User: The target is an Rpp14/Pop5 family protein from a Candidatus Bathyarchaeota archaeon: MTHPRKRYLLLELDLDPQEPGDQKIMYTRLIKTLKDLFGEFGLAQIELRSIESKGNLMIVRCRRGREHMVRCAALMLAFMDGKPIKVRTLRVSGTLNSLKRFLNKGSI
The starting binder is this nanobody: QVQLVESGGGLVQAGGSLRLSCAASGYTFTIDVVGWFRQAPGKEREGVAAMDWEGSVKLYADSVKGRFTISRDKGKNTVYLQMDSLKPEDTATYYCAAEVTRPGRPPYYQWGQGTQVTVSS
Which site are we looking at?

Advisor: A largely hydrophobic patch of the target, including the helical stretch from His68 to Phe79, the loop around Asp81 and the strand from Val87 to Arg91. Numbering is sequential along each chain, with no antibody scheme. None of these binders has been made or assayed, so all structures and outcomes are predictions.

User: Take the starting binder as the parent. What does isoleucine in place of Val34, in CDR1, do?

Advisor: It is predicted to be tolerated, with no real gain, so the parent stays. Neither sequence settles into a reliable pose, which leaves no contacts to compare.

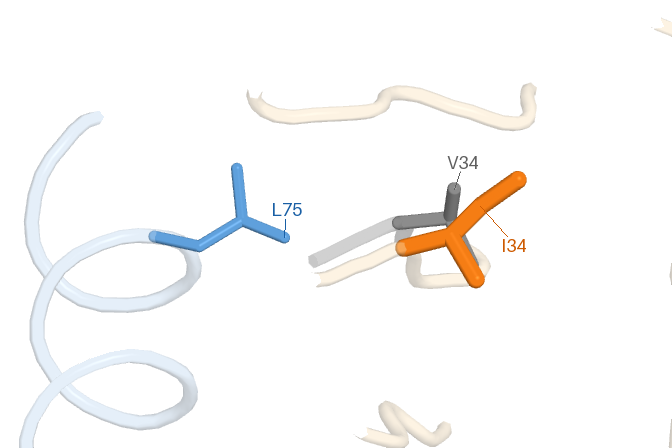
Isoleucine in place of Val34 near target Leu75, with the old side chain gray, the new one orange and the target's residues blue. Each close-up shows one of several predicted models, with close polar atoms joined by dashes; only those that persist from model to model count as bonds in the text.

User: And threonine in place of Tyr108, in CDR3?

Advisor: The score is about level, and the mutation is not kept. With or without the ring, the binder's placement is uncertain.

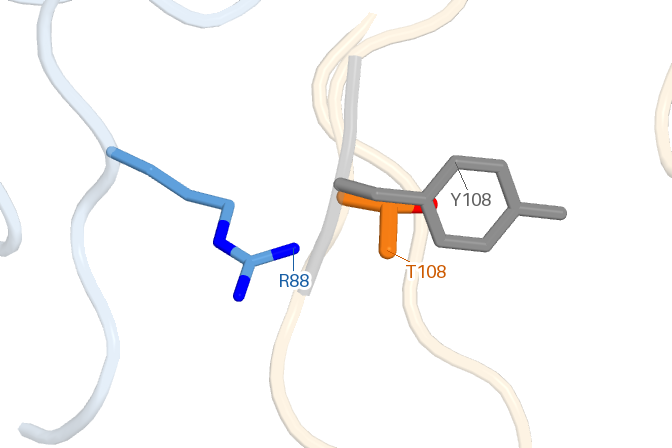
Threonine in place of Tyr108, with target Arg88.

User: Methionine in place of Val33, in CDR1?

Advisor: This mutant is inferior by the score and is dropped. It too lacks a dependable pose, so contacts cannot say why.

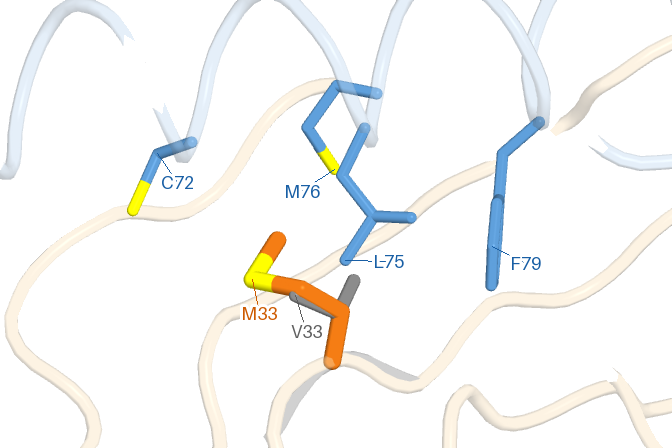
Methionine in place of Val33, the old binder laid onto the new pose, with target Cys72, Leu75, Met76 and Phe79.

User: What about phenylalanine in place of Pro106, in CDR3?

Advisor: The modelled interaction gets stronger, and this becomes the parent. A credible pose now appears, with the new ring against Leu90 on the target's strand. A large nonpolar side chain suits a leucine neighbor and may help anchor the loop.

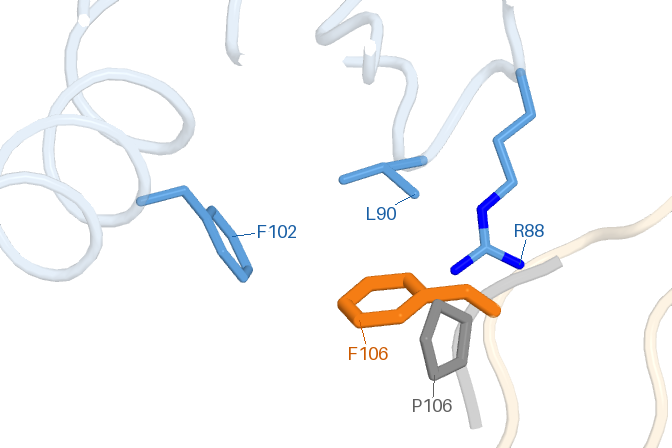
Phenylalanine in place of Pro106, with target Arg88, Leu90 and Phe102.

User: Phenylalanine in place of Tyr109, further along CDR3?

Advisor: That is predicted to be severely damaging, so tyrosine stays. In the parent it lies against the target's Ala74, Leu75, Ala78, Phe79 and Arg88 and hydrogen-bonds to the backbone of Leu75 and Val87. The mutant has no reliable pose, suggesting that a ring here needs the hydroxyl to hold it in place.

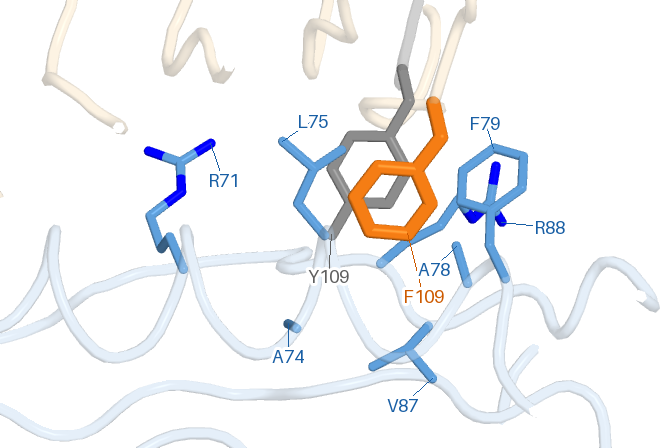
Phenylalanine in place of Tyr109, with target Ala74, Leu75, Ala78, Phe79, Val87 and Arg88.

User: How does leucine in place of Phe106 fare?

Advisor: The modelled interaction weakens, and the parent stands. Leucine only grazes the target's Leu90, probably lacking the ring's reach. New contacts from binder Glu44 to target Gly82 and binder Leu59 to target Cys72 do not compensate.

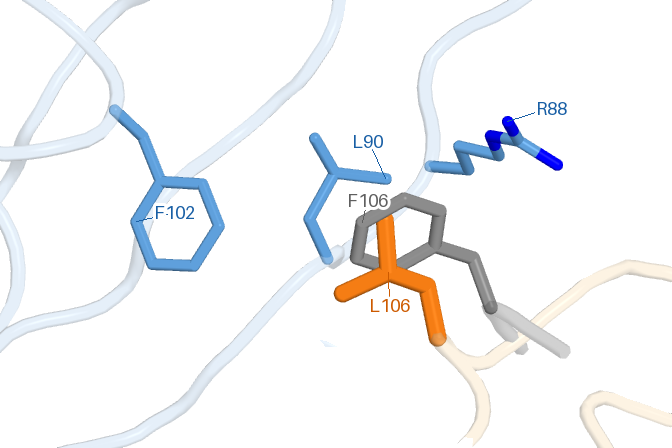
Leucine in place of Phe106, with target Arg88, Leu90 and Phe102.

User: Proline in place of Tyr108?

Advisor: By the score it is inferior, and it is set aside. Either residue merely brushes the target's Arg88, but the neighbors suffer: binder Pro107 leaves target Leu90, and Tyr109 loses its backbone hydrogen-bond partners, although binder Leu59 gains target Cys72. Proline's rigid backbone may distort the loop.

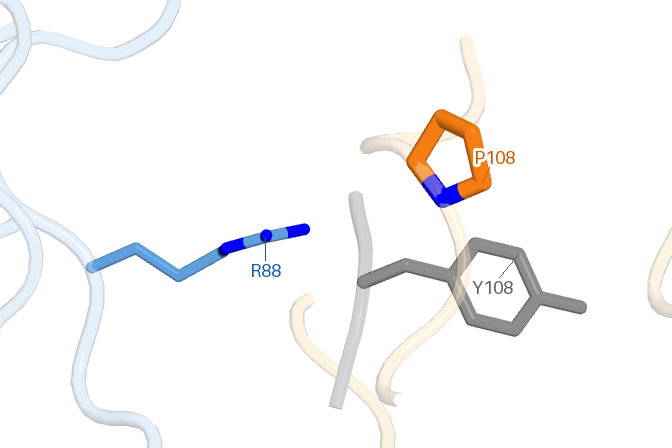
Proline in place of Tyr108, the old binder laid onto the new pose, with target Arg88.

User: In CDR2, what about glycine in place of Ala50?

Advisor: The modelled interaction gets much weaker, so alanine remains. Its methyl group rests on the target's Cys72, whereas the mutant cannot be placed with confidence. Lost packing or a looser backbone could be responsible.

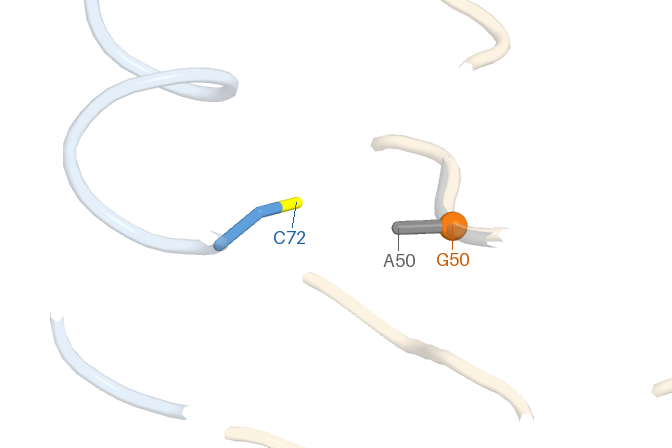
Glycine in place of Ala50, the mutant laid onto the parent's pose, with target Cys72.

User: And glycine in place of Phe106?

Advisor: It is predicted to be damaging and is discarded. No side chain is left to meet the target's Leu90, and the pose becomes uncertain. Phenylalanine thus outdoes proline, leucine and glycine here, plausibly through its broader nonpolar surface.

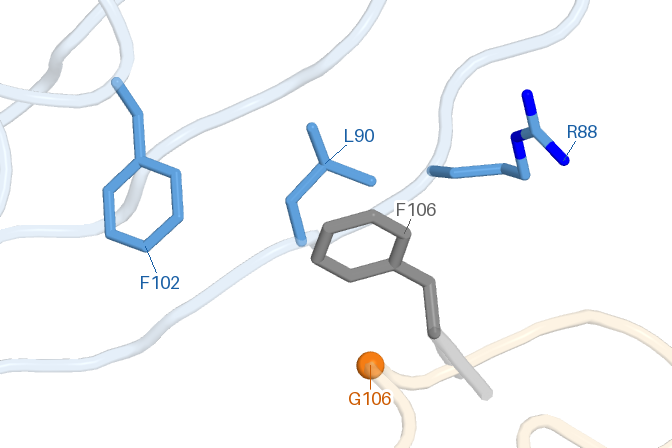
Glycine in place of Phe106, with target Arg88, Leu90 and Phe102.

User: Methionine in place of Tyr109?

Advisor: The mutant is inferior by the score, leaving the parent unchanged. Tyrosine's packing and hydrogen bonds give way to an unresolved pose, so a flexible hydrophobic chain seems a poor substitute.

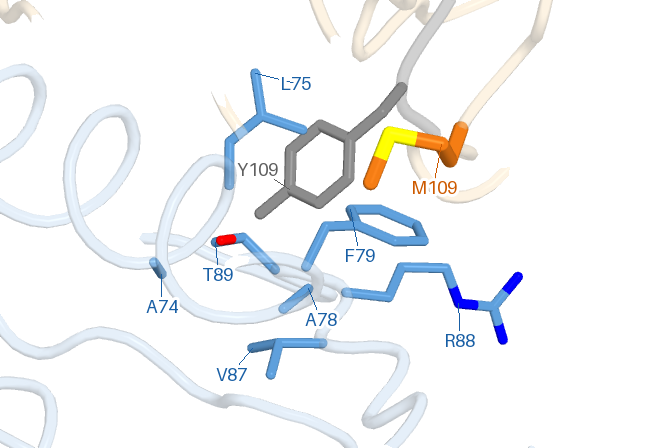
Methionine in place of Tyr109, with target Ala74, Leu75, Ala78, Phe79, Val87 and Arg88.

User: Isoleucine in place of Tyr109?

Advisor: This is predicted to be tolerated, though it does not displace the parent. Isoleucine keeps contact with the target's Leu75 and Arg88 but makes no hydrogen bonds. Meanwhile binder Ala50, Val57 and Leu59 gain contact with target Met76, His68 and Cys72, respectively. That may offset the loss, so the hydroxyl is not indispensable.

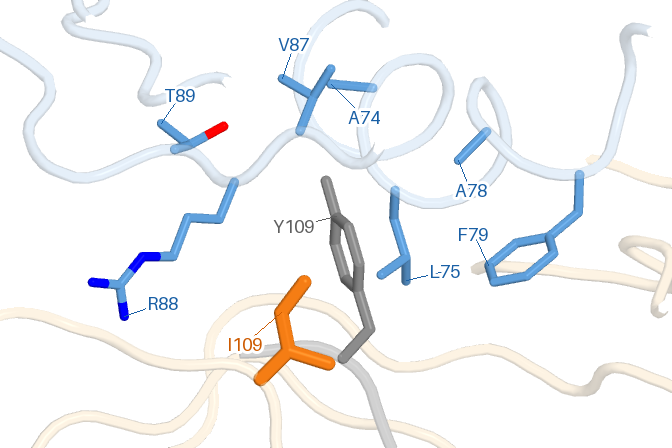
Isoleucine in place of Tyr109, with target Ala74, Leu75, Ala78, Phe79, Val87 and Arg88.

User: What happens with histidine in place of Asp32, in CDR1?

Advisor: It is predicted to be highly advantageous and gives the new parent. Aspartate hydrogen-bonds to the target's His68 and forms a salt bridge with Arg71, while histidine simply lies against Arg71. Binder Tyr109 also loses its hydrogen bond to target Leu75. The contacts do not explain the gain, though histidine may be less costly to bury than a charged carboxylate.

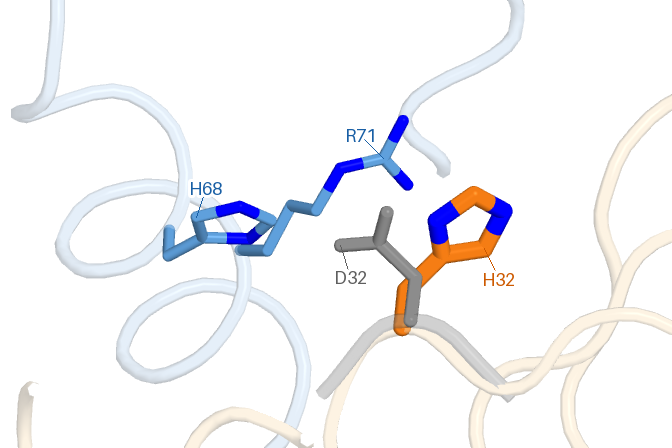
Histidine in place of Asp32, with target His68 and Arg71.

User: On that parent, arginine in place of Tyr109?

Advisor: It is far inferior by the score and is not retained. Like tyrosine, arginine contacts the target's Leu75 and bonds to the Val87 backbone. It even adds a hydrogen bond to the Ala74 backbone, and binder Glu99 gains one to that of target Thr89. A positive charge in a nonpolar spot near target Arg88 may cost more than those bonds return.

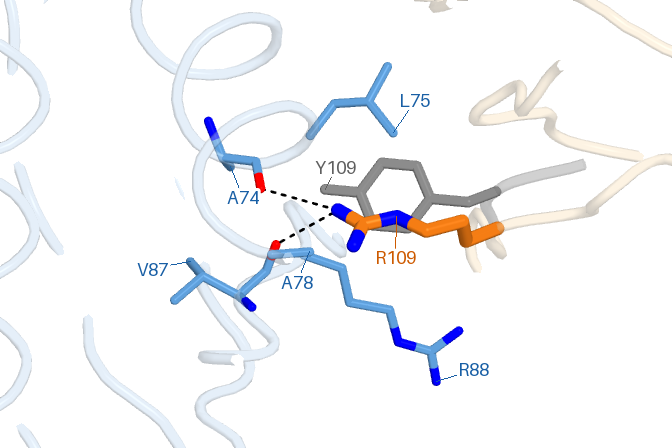
Arginine in place of Tyr109, with target Ala74, Leu75, Ala78, Val87 and Arg88.

User: Tryptophan in place of Asp52, in CDR2?

Advisor: The modelled interaction weakens sharply, so aspartate stays. It sits against the target's His68, and with tryptophan no trustworthy pose emerges. There may be too little room for the indole.

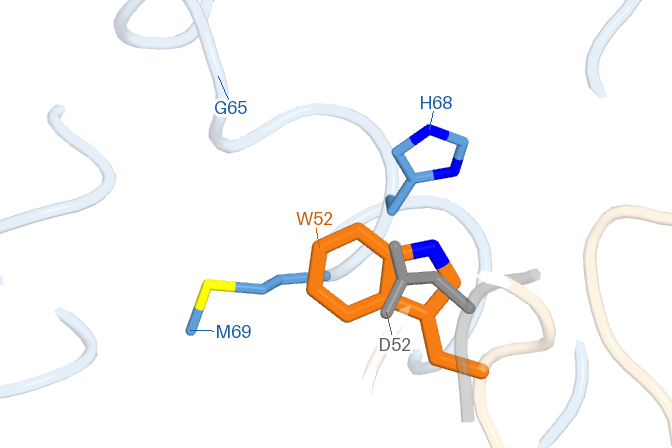
Tryptophan in place of Asp52, with target Gly65, His68 and Met69.

User: And tryptophan in place of Tyr109?

Advisor: That is predicted to be very damaging, and the parent holds. Tyrosine's grip on the target's Leu75 and Val87 is replaced by an uncertain pose. As with phenylalanine, being aromatic is apparently not enough.

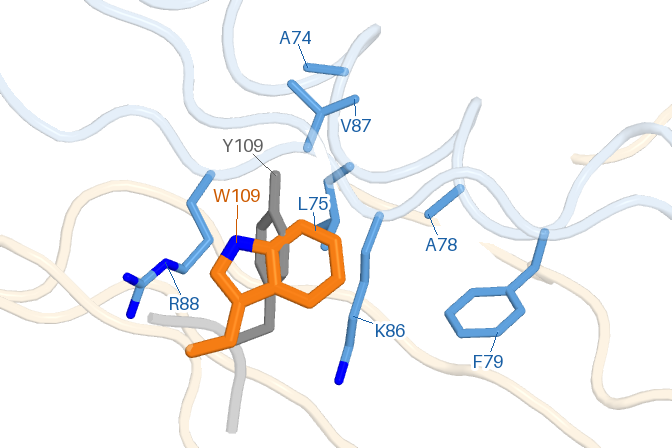
Tryptophan in place of Tyr109, with target Ala74, Leu75, Ala78, Phe79, Val87 and Arg88.

User: What does isoleucine in place of Val34 do in the current parent?

Advisor: Here the mutant is superior by the score and becomes the parent. Both side chains only skim the target's Leu75, but framework Gln39 gains a hydrogen bond to target Asp81, and framework Arg45 now rests against that aspartate. The effect looks indirect, perhaps a shift in how the binder sits. A mutation that is neutral without a settled pose can evidently matter once there is one.

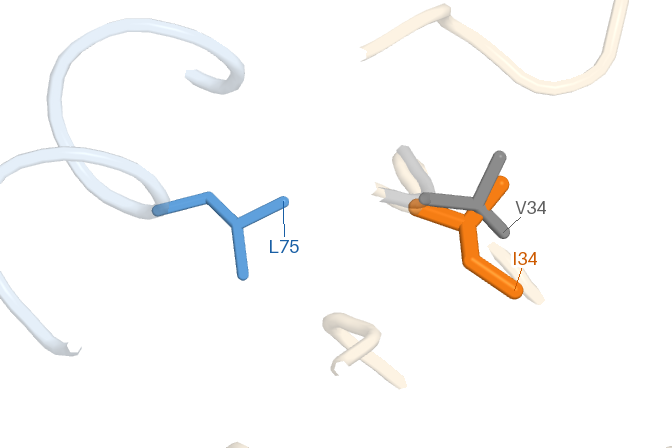
Isoleucine in place of Val34, with target Leu75.

User: Serine in place of Arg105, in CDR3?

Advisor: The modelled interaction is essentially unchanged, and arginine is kept. Neither residue touches the target consistently, which fits the lack of effect.

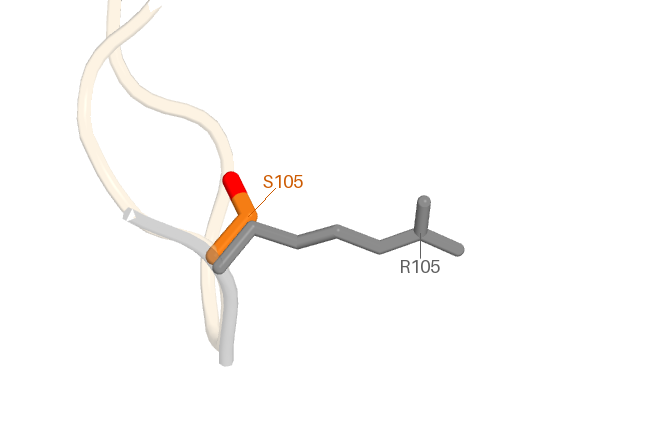
Serine in place of Arg105, with no target residue close enough to draw.

User: Glycine in place of Glu54, in CDR2?

Advisor: It is predicted to be damaging, so the parent stays. Neither residue has a lasting target contact, yet the interface shifts. Binder Phe37 leaves target Met76, while the hydrogen bonds from binder Gln39 to target Asp81 and from binder Arg45 to the target's Phe79 backbone disappear. Binder Arg45, Ala50 and Val57 gain packing on target Phe79, Met76 and Cys72, respectively, without making up for it. A more flexible CDR2 may be the cause.

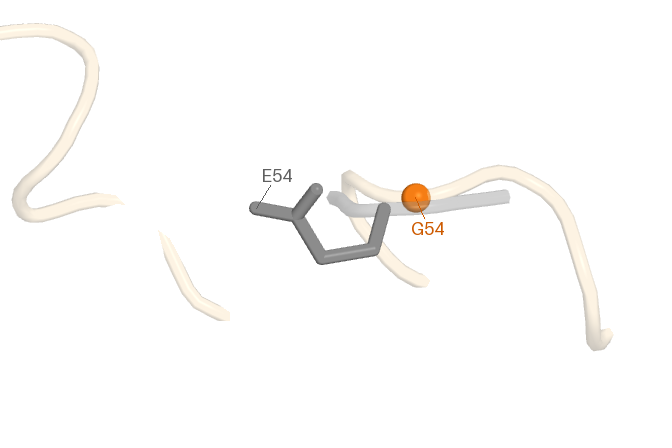
Glycine in place of Glu54, with no target residue close enough to draw.

User: Which design is best overall?

Advisor: The one carrying His32, Ile34 and Phe106, which is far superior to the start by the score and has a confidently predicted interface: QVQLVESGGGLVQAGGSLRLSCAASGYTFTIHVIGWFRQAPGKEREGVAAMDWEGSVKLYADSVKGRFTISRDKGKNTVYLQMDSLKPEDTATYYCAAEVTRPGRFPYYQWGQGTQVTVSS

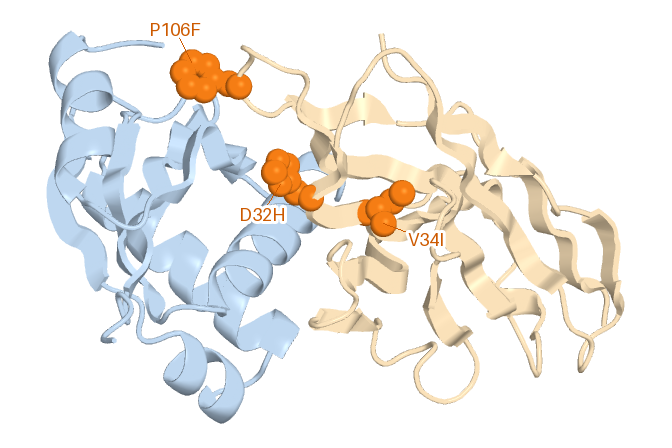
The whole final complex, with the target pale blue, the binder pale orange and the side chains that differ from the start as orange spheres.

User: So what does this target want from a binder?

Advisor: The predictions favor nonpolar cover with polar contacts around it. Phenylalanine at binder position 106 reaches the target's Leu90, Phe102 and Ile108. Tyrosine at 109 nestles among target Leu75, Ala78, Phe79 and Arg88 while bonding to the Ala74 and Val87 backbone, and only isoleucine matches it among the replacements tried. Binder Val33, Phe37, Ala97 and Trp111 together cover the helix around Leu75 and Phe79, and binder Val57 and Leu59 meet target Phe38.

At the target's Arg71, histidine is favored over aspartate at binder position 32, with binder Glu99 supplying a salt bridge. Target Asp81 pairs with binder Gln39 and Arg45, apparently helped by isoleucine at 34.

The predictions disfavor smaller side chains at binder position 106, other rings, methionine or arginine at 109, proline at 108, methionine at 33, tryptophan at 52, and glycine at 50 or 54.